# Variants of a minibinder against ribosomal protein S24e

The target was the archaeal 30S ribosomal protein S24e.

Target sequence: MQVIDRKDNPLLNRVEIRFVWDHPNSPTPDLSQMVSAAAKAEPGSKEELIFIKNVSTRFGMPRTTGLALVYSTEEASSIEPDFIVERHKKVRGDDSVADGEGGDE

Starting binder: GEFYDFIEDKELRRNLKIIWRLGKELYDEEDGYYFNEKAARKFLRKIKKLVKSKRIRRNLRRIKKLLYKKIEEEDNSYYTRAYDLVIIVLLQ

This is the structural model for those sequences.
């Protein structure tokens, strides 16, 4: 994951990270991979408070762009729509969804 | 207009249109959205009187719900940007 731009948004109490991910000879990164990479790019962040949006994969080059929203608190993240929260829960290793039996802890 | 035309209520559509126009400078035209600090200060000044209206705040809560449903149906950055702008206003 290459960070293109990092902005602190005090109006929404989050950090906004625009990124590019080059994946030659590899499939498009999944949501879990992007969350993990964003967490590494933003020290002190919590993966449960990271939300990936605006994911776009460019035809002709194995290159994915996106936006990572890093909230500082659970209260700040409560503005996220429920379907976005649910989408991310499915990939965080949350056991509330039958899919994604991680099991490597 | 265009993306907000899915809102049938004319007053709600007008309120969203105003917020969208006032918040246009918060986001660069280059692919997606990201925060602009100078534009944010200007936006907060422009909405200062709007946020005091109980009617406008009620309308924005309804617009928030409509945008939420629309985002769920279509992954469109316009709805996401509009949703974030409405939240910023409601948080003031």
């Amino acid at each position: 994951m290459q960070v293109i731009d990092r902005k602190d948004n005090p109006l929404l109490n989050r950090v906004e990270i625009r990124f590019v991910w080059d994946h030659p000879n590899s499939p498009t990164p999944d949501l879990s991979q992007m969350v993990s990479a964003a967490a590494k790019a933003e020290p002190g962040s919590k993966e449960e408070l990271i939300f990936i949006k605006n994911v776009s994969t460019r035809f002709g080059m194995p290159r994915t762009t996106g936006l990572a929203l890093v909230y500082s608190t659970e209260e700040a993240s409560s503005i996220e729509p429920d379907f976005i929260v649910e989408r991310h829960k499915k990939v965080r290793g949350d056991d509330s969804v039958a899919d994604g039996e991680g099991g490597d802890e | 207009g265009e993306f907000y035309d899915f809102i049938e209520d004319k007053e709600l559509r007008r309120n969203l249109k105003i917020i969208w126009r006032l918040g246009k400078e918060l986001y660069d035209e280059e692919d997606g959205y990201y925060f602009n600090e100078k534009a944010a200060r200007k936006f907060l000044r422009k909405i200062k009187k709007l946020v005091k209206s109980k009617r406008i705040r009620r309308n924005l809560r309804r617009i928030k719900k409509l945008l939420y449903k629309k985002i769920e149906e279509e992954d469109n950055s316009y709805y996401t940007r509009a949703y974030d702008l409405v939240i910023i206003v409601l948080l003031q």

All structures and effects on binding here are a prediction model's best guesses, not measurements.

1. Y33E/Y83L/D84M/I87V is worth a look, because it severely impaired predicted binding. In the starting binder, Y33 hydrogen-bonded to target R14 and D84 formed a salt bridge with it, while Y83 and I87 rested on target P81 and I79. The variant could not be placed reliably. Removing both partners of the arginine may have contributed, and the starting design remained the template.

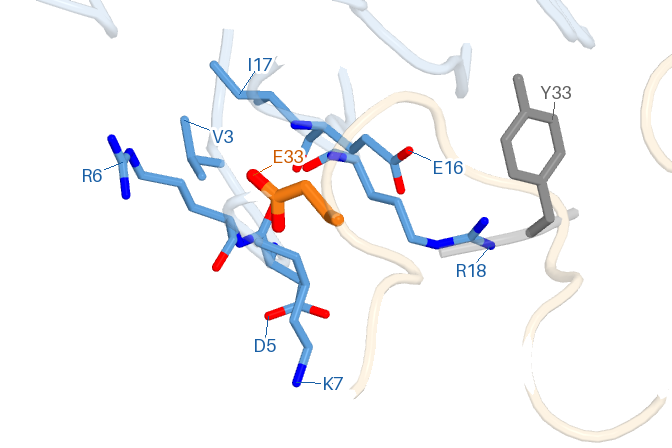
Y33E overlaid on the earlier pose near target K7, E16 and R18, with the old side chain gray, the new one orange and target residues blue. In every panel, a dashed line is a polar contact in that particular model; the text counts only contacts that most of the models share.

2. E72D was a probable wash in the model. This helix 3 residue lay against target F83 before and after, suggesting that a shorter acid could do the same job. The template kept E72.

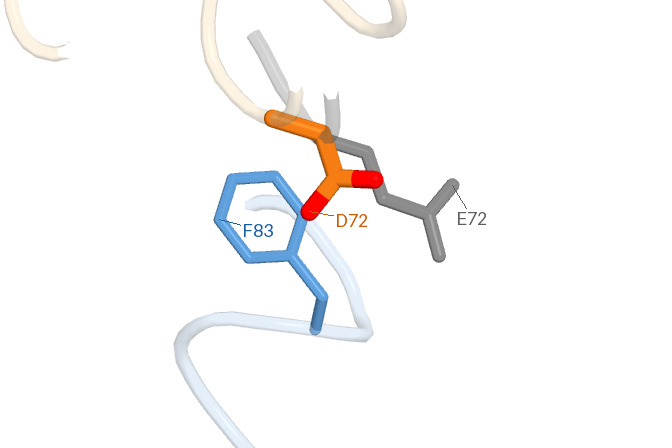
E72D beside target F83.

3. Predicted binding after Y68E was much stronger. The helix 3 tyrosine had touched target P81 and F83, whereas glutamate touched only P81. Losing a contact does not explain the gain, though the bulky ring may have been an awkward fit. This variant became the template.

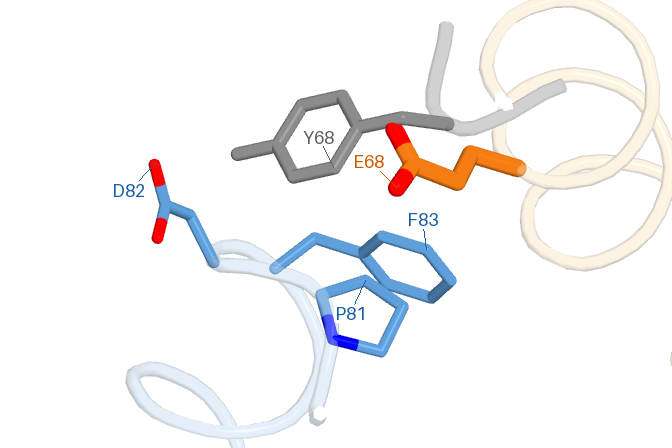
Y68E with target P81, D82 and F83.

4. The computed effect of L26I/E68M/I87L/L91I on binding was negative. In helix 1, I26 lost the leucine's contact with target L11, and binder A40 also came away from it. M68 still met target P81, L87 kept target I79 but lost L12, and I91 remained marginal. Looser packing around the target's two leucines was a plausible cause, and the template stood.

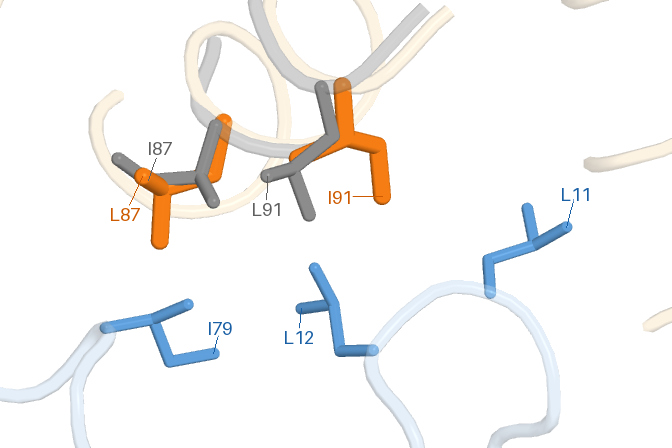
I87L and L91I near target L11, L12 and I79.

5. The E68D/N76S/D84P mutations badly compromised predicted affinity. Binder N76 had no stable partner, but E68 had touched target P81, and D84 had met target L12 and R14. Proline removes that salt bridge and tends to disrupt helices, so the change in helix 4 was the leading suspect. No dependable pose emerged, and nothing was kept.

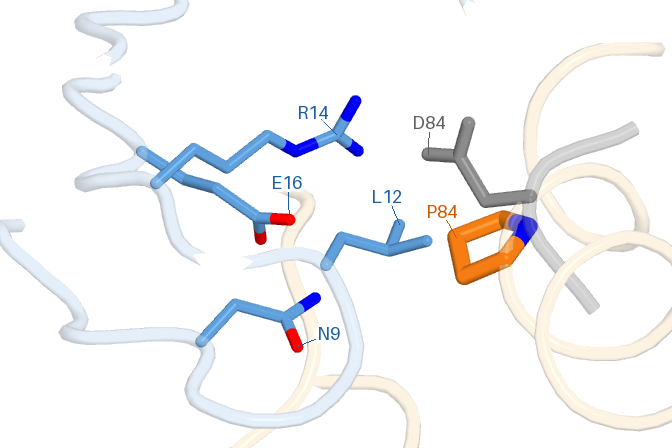
D84P overlaid on the earlier pose near target L12, R14 and E16.

6. Y34D/Y83L/I87M/I88L, compared with the template, was predicted to reduce affinity. Loop residue 34 lost target K7. L83 still covered target P81 but, lacking a hydroxyl, gave up the hydrogen bond to the target backbone at I79. M87 lost target L12, while L88 retained both target leucines. A new contact between binder L91 and target I79 apparently did not compensate, and the variant was dropped.

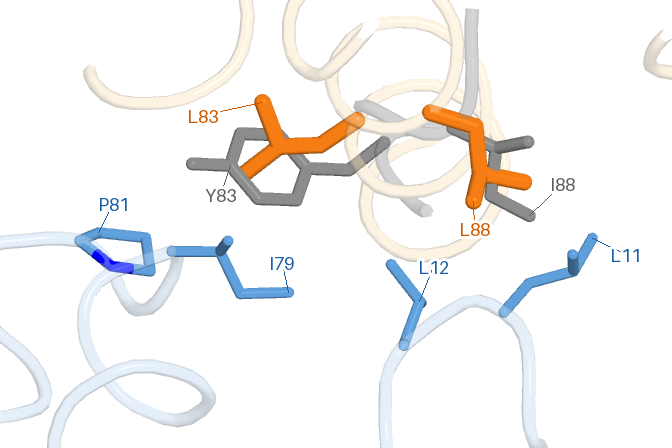
I88L and Y83L with target L11, L12, I79 and P81.

7. I87L alone is worth a look, because it hardly moved predicted binding. Leucine stayed against target I79 and let go of L12, so that second contact seemed dispensable. This suggests that the other mutations mattered more in variant 4. The template kept I87.

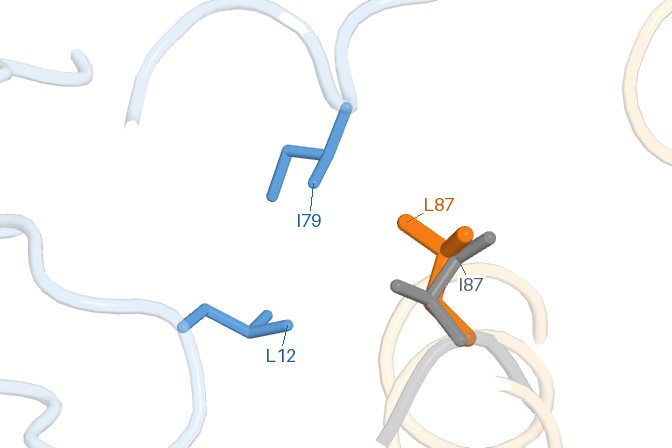
I87L beside target L12 and I79.

8. D31G/F35S/E72Y was a probable improvement in the model. The backbone of G31 gained a hydrogen bond to target R18, S35 gave up the phenylalanine's contact with target N9, and binder Y34 moved from target K7 onto N9 and P10. Y72 stayed on target F83. Smaller residues may have let the loop settle differently, but no mutation was tested alone. All three entered the template.

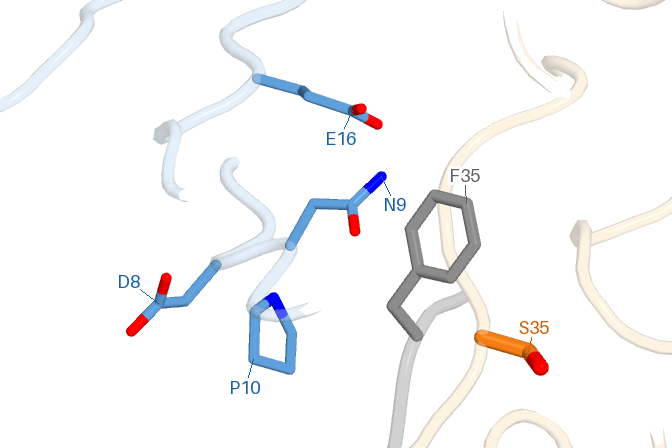
F35S near target D8, N9, P10 and E16.

9. Predicted binding after I71L/Y72F/Y83H/D84H was much weaker. F72 held on to target F83, but L71 only grazed it, and H83 lost the bond to the target's I79 backbone. H84 hydrogen-bonded to target R14 and K53, perhaps a poor substitute for a salt bridge, since histidine is usually neutral. Binder G31 and D75 also lost hydrogen bonds. The template was unchanged.

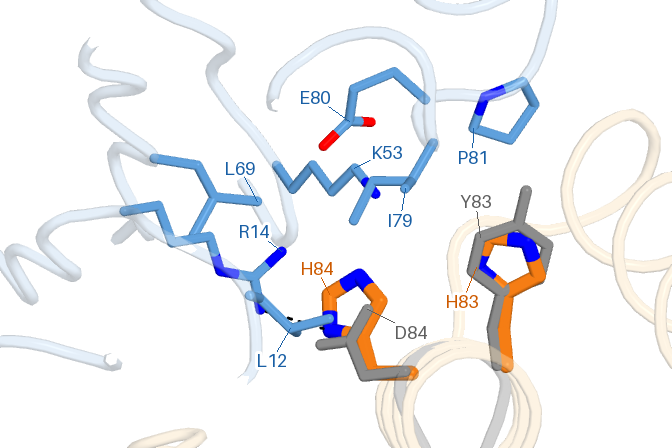
D84H and Y83H with target R14, K53, I79 and P81.

10. The computed effect of Y33G/D75G/D84T on binding was strongly negative. Y33 had lain across target D5, K7, R18 and L67, loop residue D75 had hydrogen-bonded to target N54, and D84 had paired with target R14. Stripping side chains from two loops while neutralizing position 84 probably removed too many anchors. The variant had no trustworthy pose and was set aside.

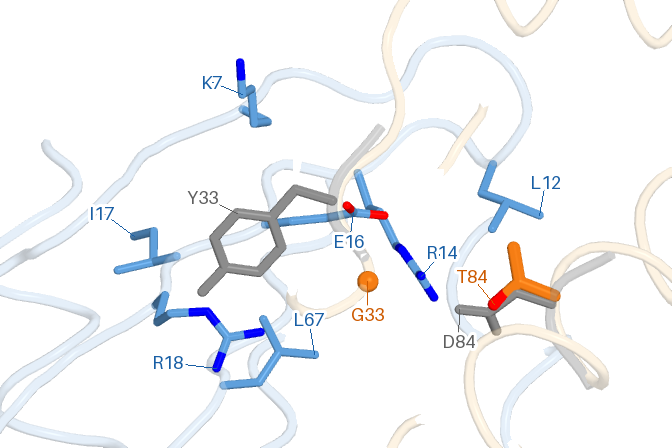
Y33G and D84T overlaid on the earlier pose near target K7, L12, R14 and R18.

11. The D28E/Y33Q/E68Y/D84E mutations sharply compromised predicted affinity. The binder shifted, E28 lost a salt bridge to target K7, and Q33 touched only target R6. Y68 regained target F83, an arrangement that had fared poorly before. E84 bridged target R14 and K53 but also approached target E80, where repulsion may have offset the gain. None of these was carried forward.

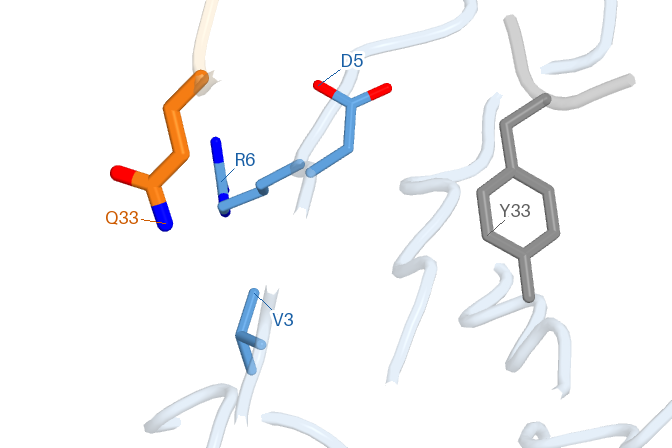
Y33Q near target V3, D5 and R6, with the old binder overlaid on the new pose.

12. Y34G/A40V/Y72E/I88L, compared with the template, was predicted to lower affinity. V40, E72 and L88 kept their predecessors' partners. G34, however, lost the packing on target D8, N9 and P10 and a backbone hydrogen bond to target E16. Binder L26 and L44 also left target L11, possibly because the loop loosened or the larger valine crowded them. The template stood.

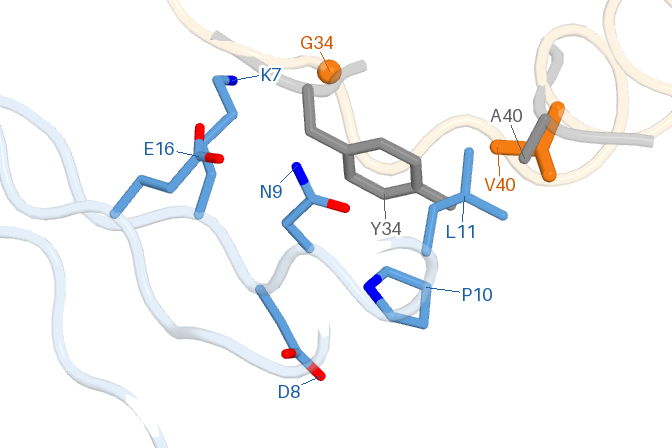
Y34G and A40V with target residues K7 through L11 and E16.

13. N76T/S77Y/Y83L/D84E is worth a look, because it greatly impaired predicted binding. Positions 76 and 77 lost only glancing contacts with target N54, and E84 kept both target L12 and the R14 salt bridge. The clearest loss was the hydrogen bond from Y83 to the target's I79 backbone, though the contacts hardly explain so large a drop. The variant was discarded.

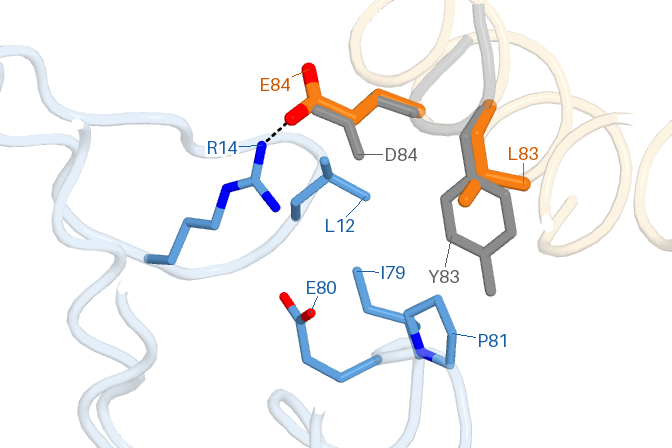
D84E and Y83L near target L12, R14, I79 and P81.

14. Y33N/Y34S/Y72E/S77E was a probable improvement in the model. Positions 33 and 34 let go of the target and the binder shifted, with L26 forming a backbone hydrogen bond to target K7 and N36 engaging target K7 and D8. E72 stayed on target F83. Target R18 lost its bond to binder G31 but gained a salt bridge with E77 in helix 4. Either that charge pair or the new seating could have helped, and this variant became the template.

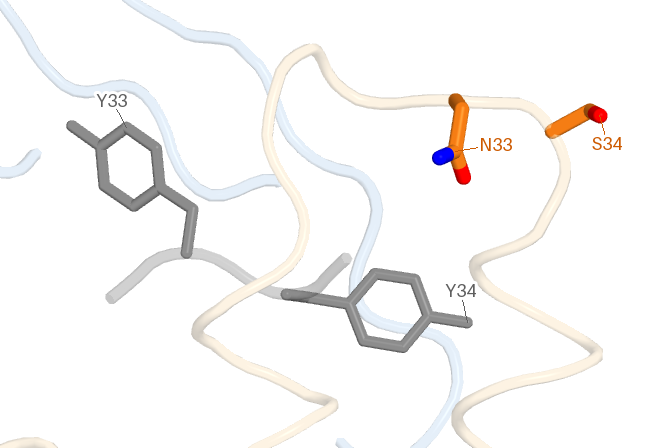
Y33N and Y34S with the old binder overlaid on the new pose and no target residue near enough to draw.

15. Predicted binding after D75V/D84S/I87M was far weaker. D75 had hydrogen-bonded to the target's N54 side chain and to its backbone at N54 and V55, which a valine side chain cannot do. Serine could not replace the charge facing target R14, and methionine altered the residue resting on target I79. The polar losses were the likelier cause, but there was no reliable pose to inspect. The template was retained.

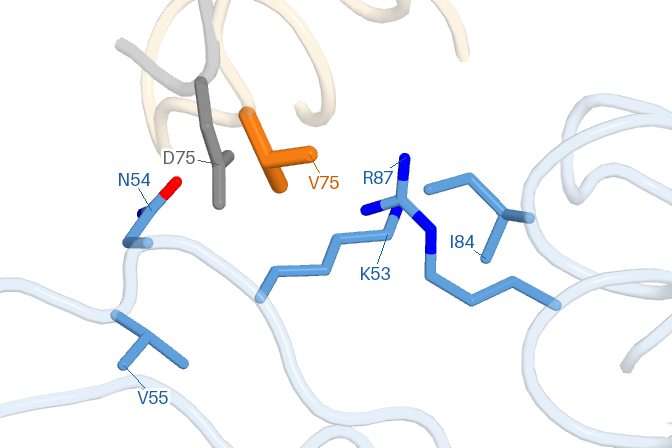
D75V near target K53, N54 and V55.

16. The computed effect of A40G/I88W/L91F on binding was heavily negative. A40 in helix 2 had touched target L11, I88 had covered target L11 and L12, and L91 had only brushed that patch. Two aromatic rings may have overfilled the space, while glycine may have weakened helix 2. The model found no convincing placement, and nothing was kept.

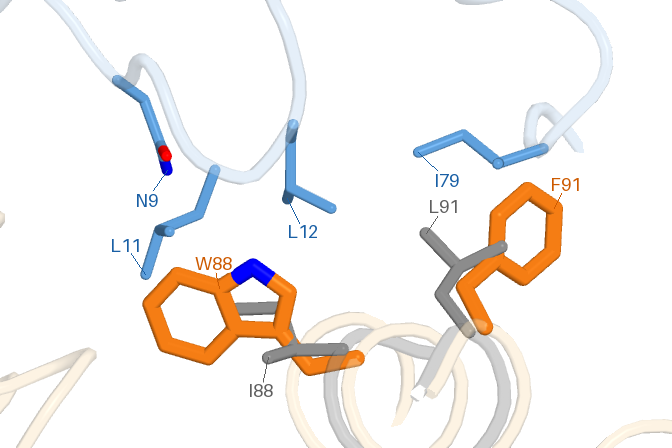
I88W and L91F with target N9, L11, L12 and I79.

17. The E68W/D75Y/T80Y mutations severely compromised predicted affinity. W68 reached target D82 as well as P81. Y75 still bonded to target N54 but lost the bonds to the target backbone, and Y80 traded a hydrogen bond to N54 for packing on target K53. Binder E77 also lost target R18. Bulky rings seemed to disturb this polar network, and the template stood.

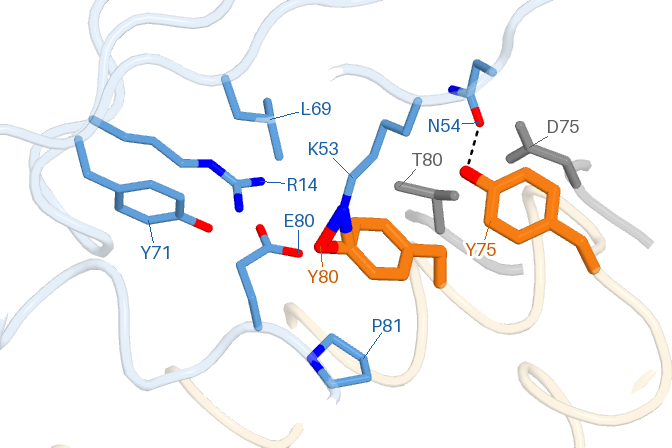
D75Y and T80Y near target R14, K53 and N54.

18. D84Y, compared with the template, was predicted to reduce affinity. Tyrosine spread across target L12, R14, K53, L69, I79 and E80, hydrogen-bonding to K53 and E80. Yet the R14 salt bridge vanished, and binder L26, N36 and E37 lost contacts at target K7 and P10. This single mutation suggested that a compact acid suited the site better than broad packing did, and D84 stayed.

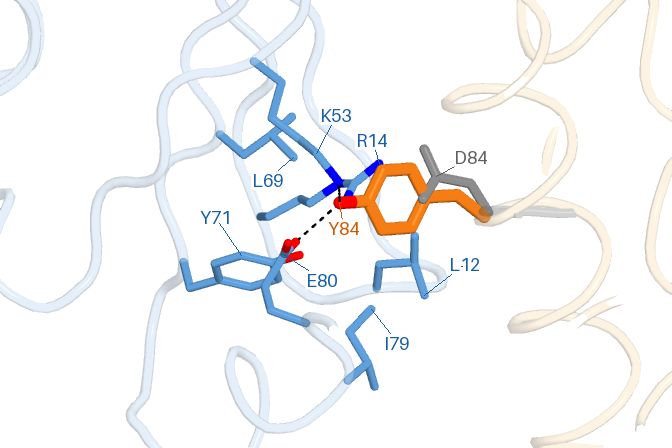
D84Y among target L12, R14, K53, I79 and E80.

19. G32Y/E68G/I87W is worth a look, because it impaired predicted binding. Y32 gained contacts with target K7, N9 and L11, and W87 added a hydrogen bond to the target's I79 backbone, while G68 lost target P81. The binder shifted, pulling L26 off target K7 and L11. Binder D28 gained a salt bridge to target K7, but E30 came near the like-charged target D5. The gains apparently did not cover the losses, and the variant was dropped.

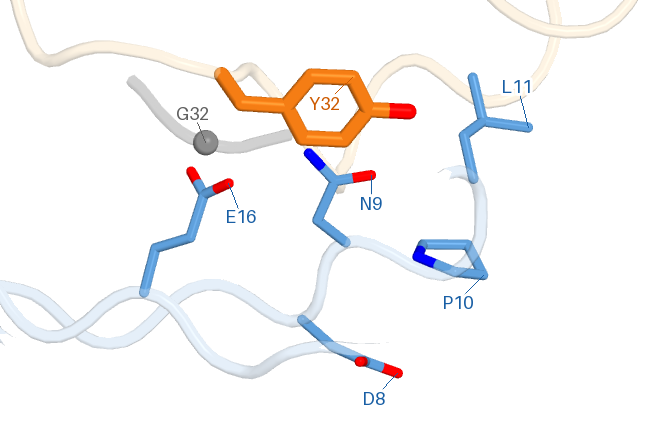
G32Y near target N9, P10 and L11, with the old binder overlaid on the new pose.

The best design overall was variant 14, which was predicted to bind far better than the start and had a confidently modelled interface. It carried D31G/Y33N/Y34S/F35S/Y68E/S77E, with position 72 back at its original glutamate.

Final binder: GEFYDFIEDKELRRNLKIIWRLGKELYDEEGGNSSNEKAARKFLRKIKKLVKSKRIRRNLRRIKKLLEKKIEEEDNEYYTRAYDLVIIVLLQ

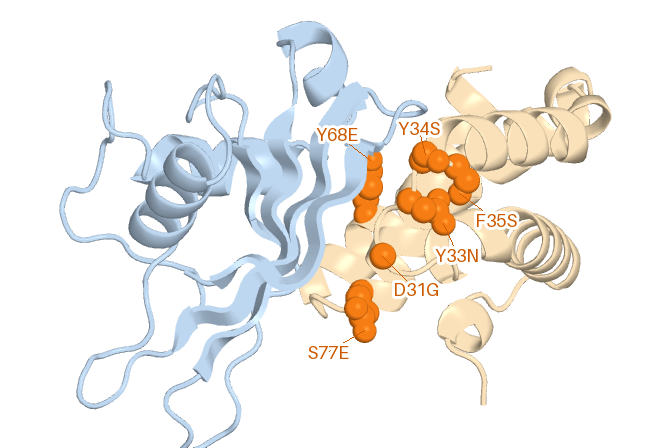
The final complex, with the target pale blue, the binder pale orange and side chains that differ from the start as orange spheres.

The predictions favored a binder that covered the target's hydrophobic patches with modest aliphatic side chains: L26, A40, L44 and I88 around target L11, isoleucine or leucine at 87 on target I79, and I71 on target F83. Tyrosine suited position 83, where it both covered target P81 and bonded to the target backbone. Glutamate was strongly preferred over tyrosine at 68, while 72 was more tolerant.

They also favored well-placed polar residues: D84 against target R14, E77 against target R18, D75 and T80 at target N54, and N36 at target K7 and D8. Every variant that replaced D84 fared worse, even with glutamate, although only D84Y tested that position alone. The loop at 33 to 35 did not need its aromatic rings once the accompanying mutations were in place. The models argued against removing the short acids at 75 and 84, and against adding large rings near target L11, L12 or N54, though most of that evidence came from combined mutations. Extra contacts did not by themselves mean stronger predicted binding.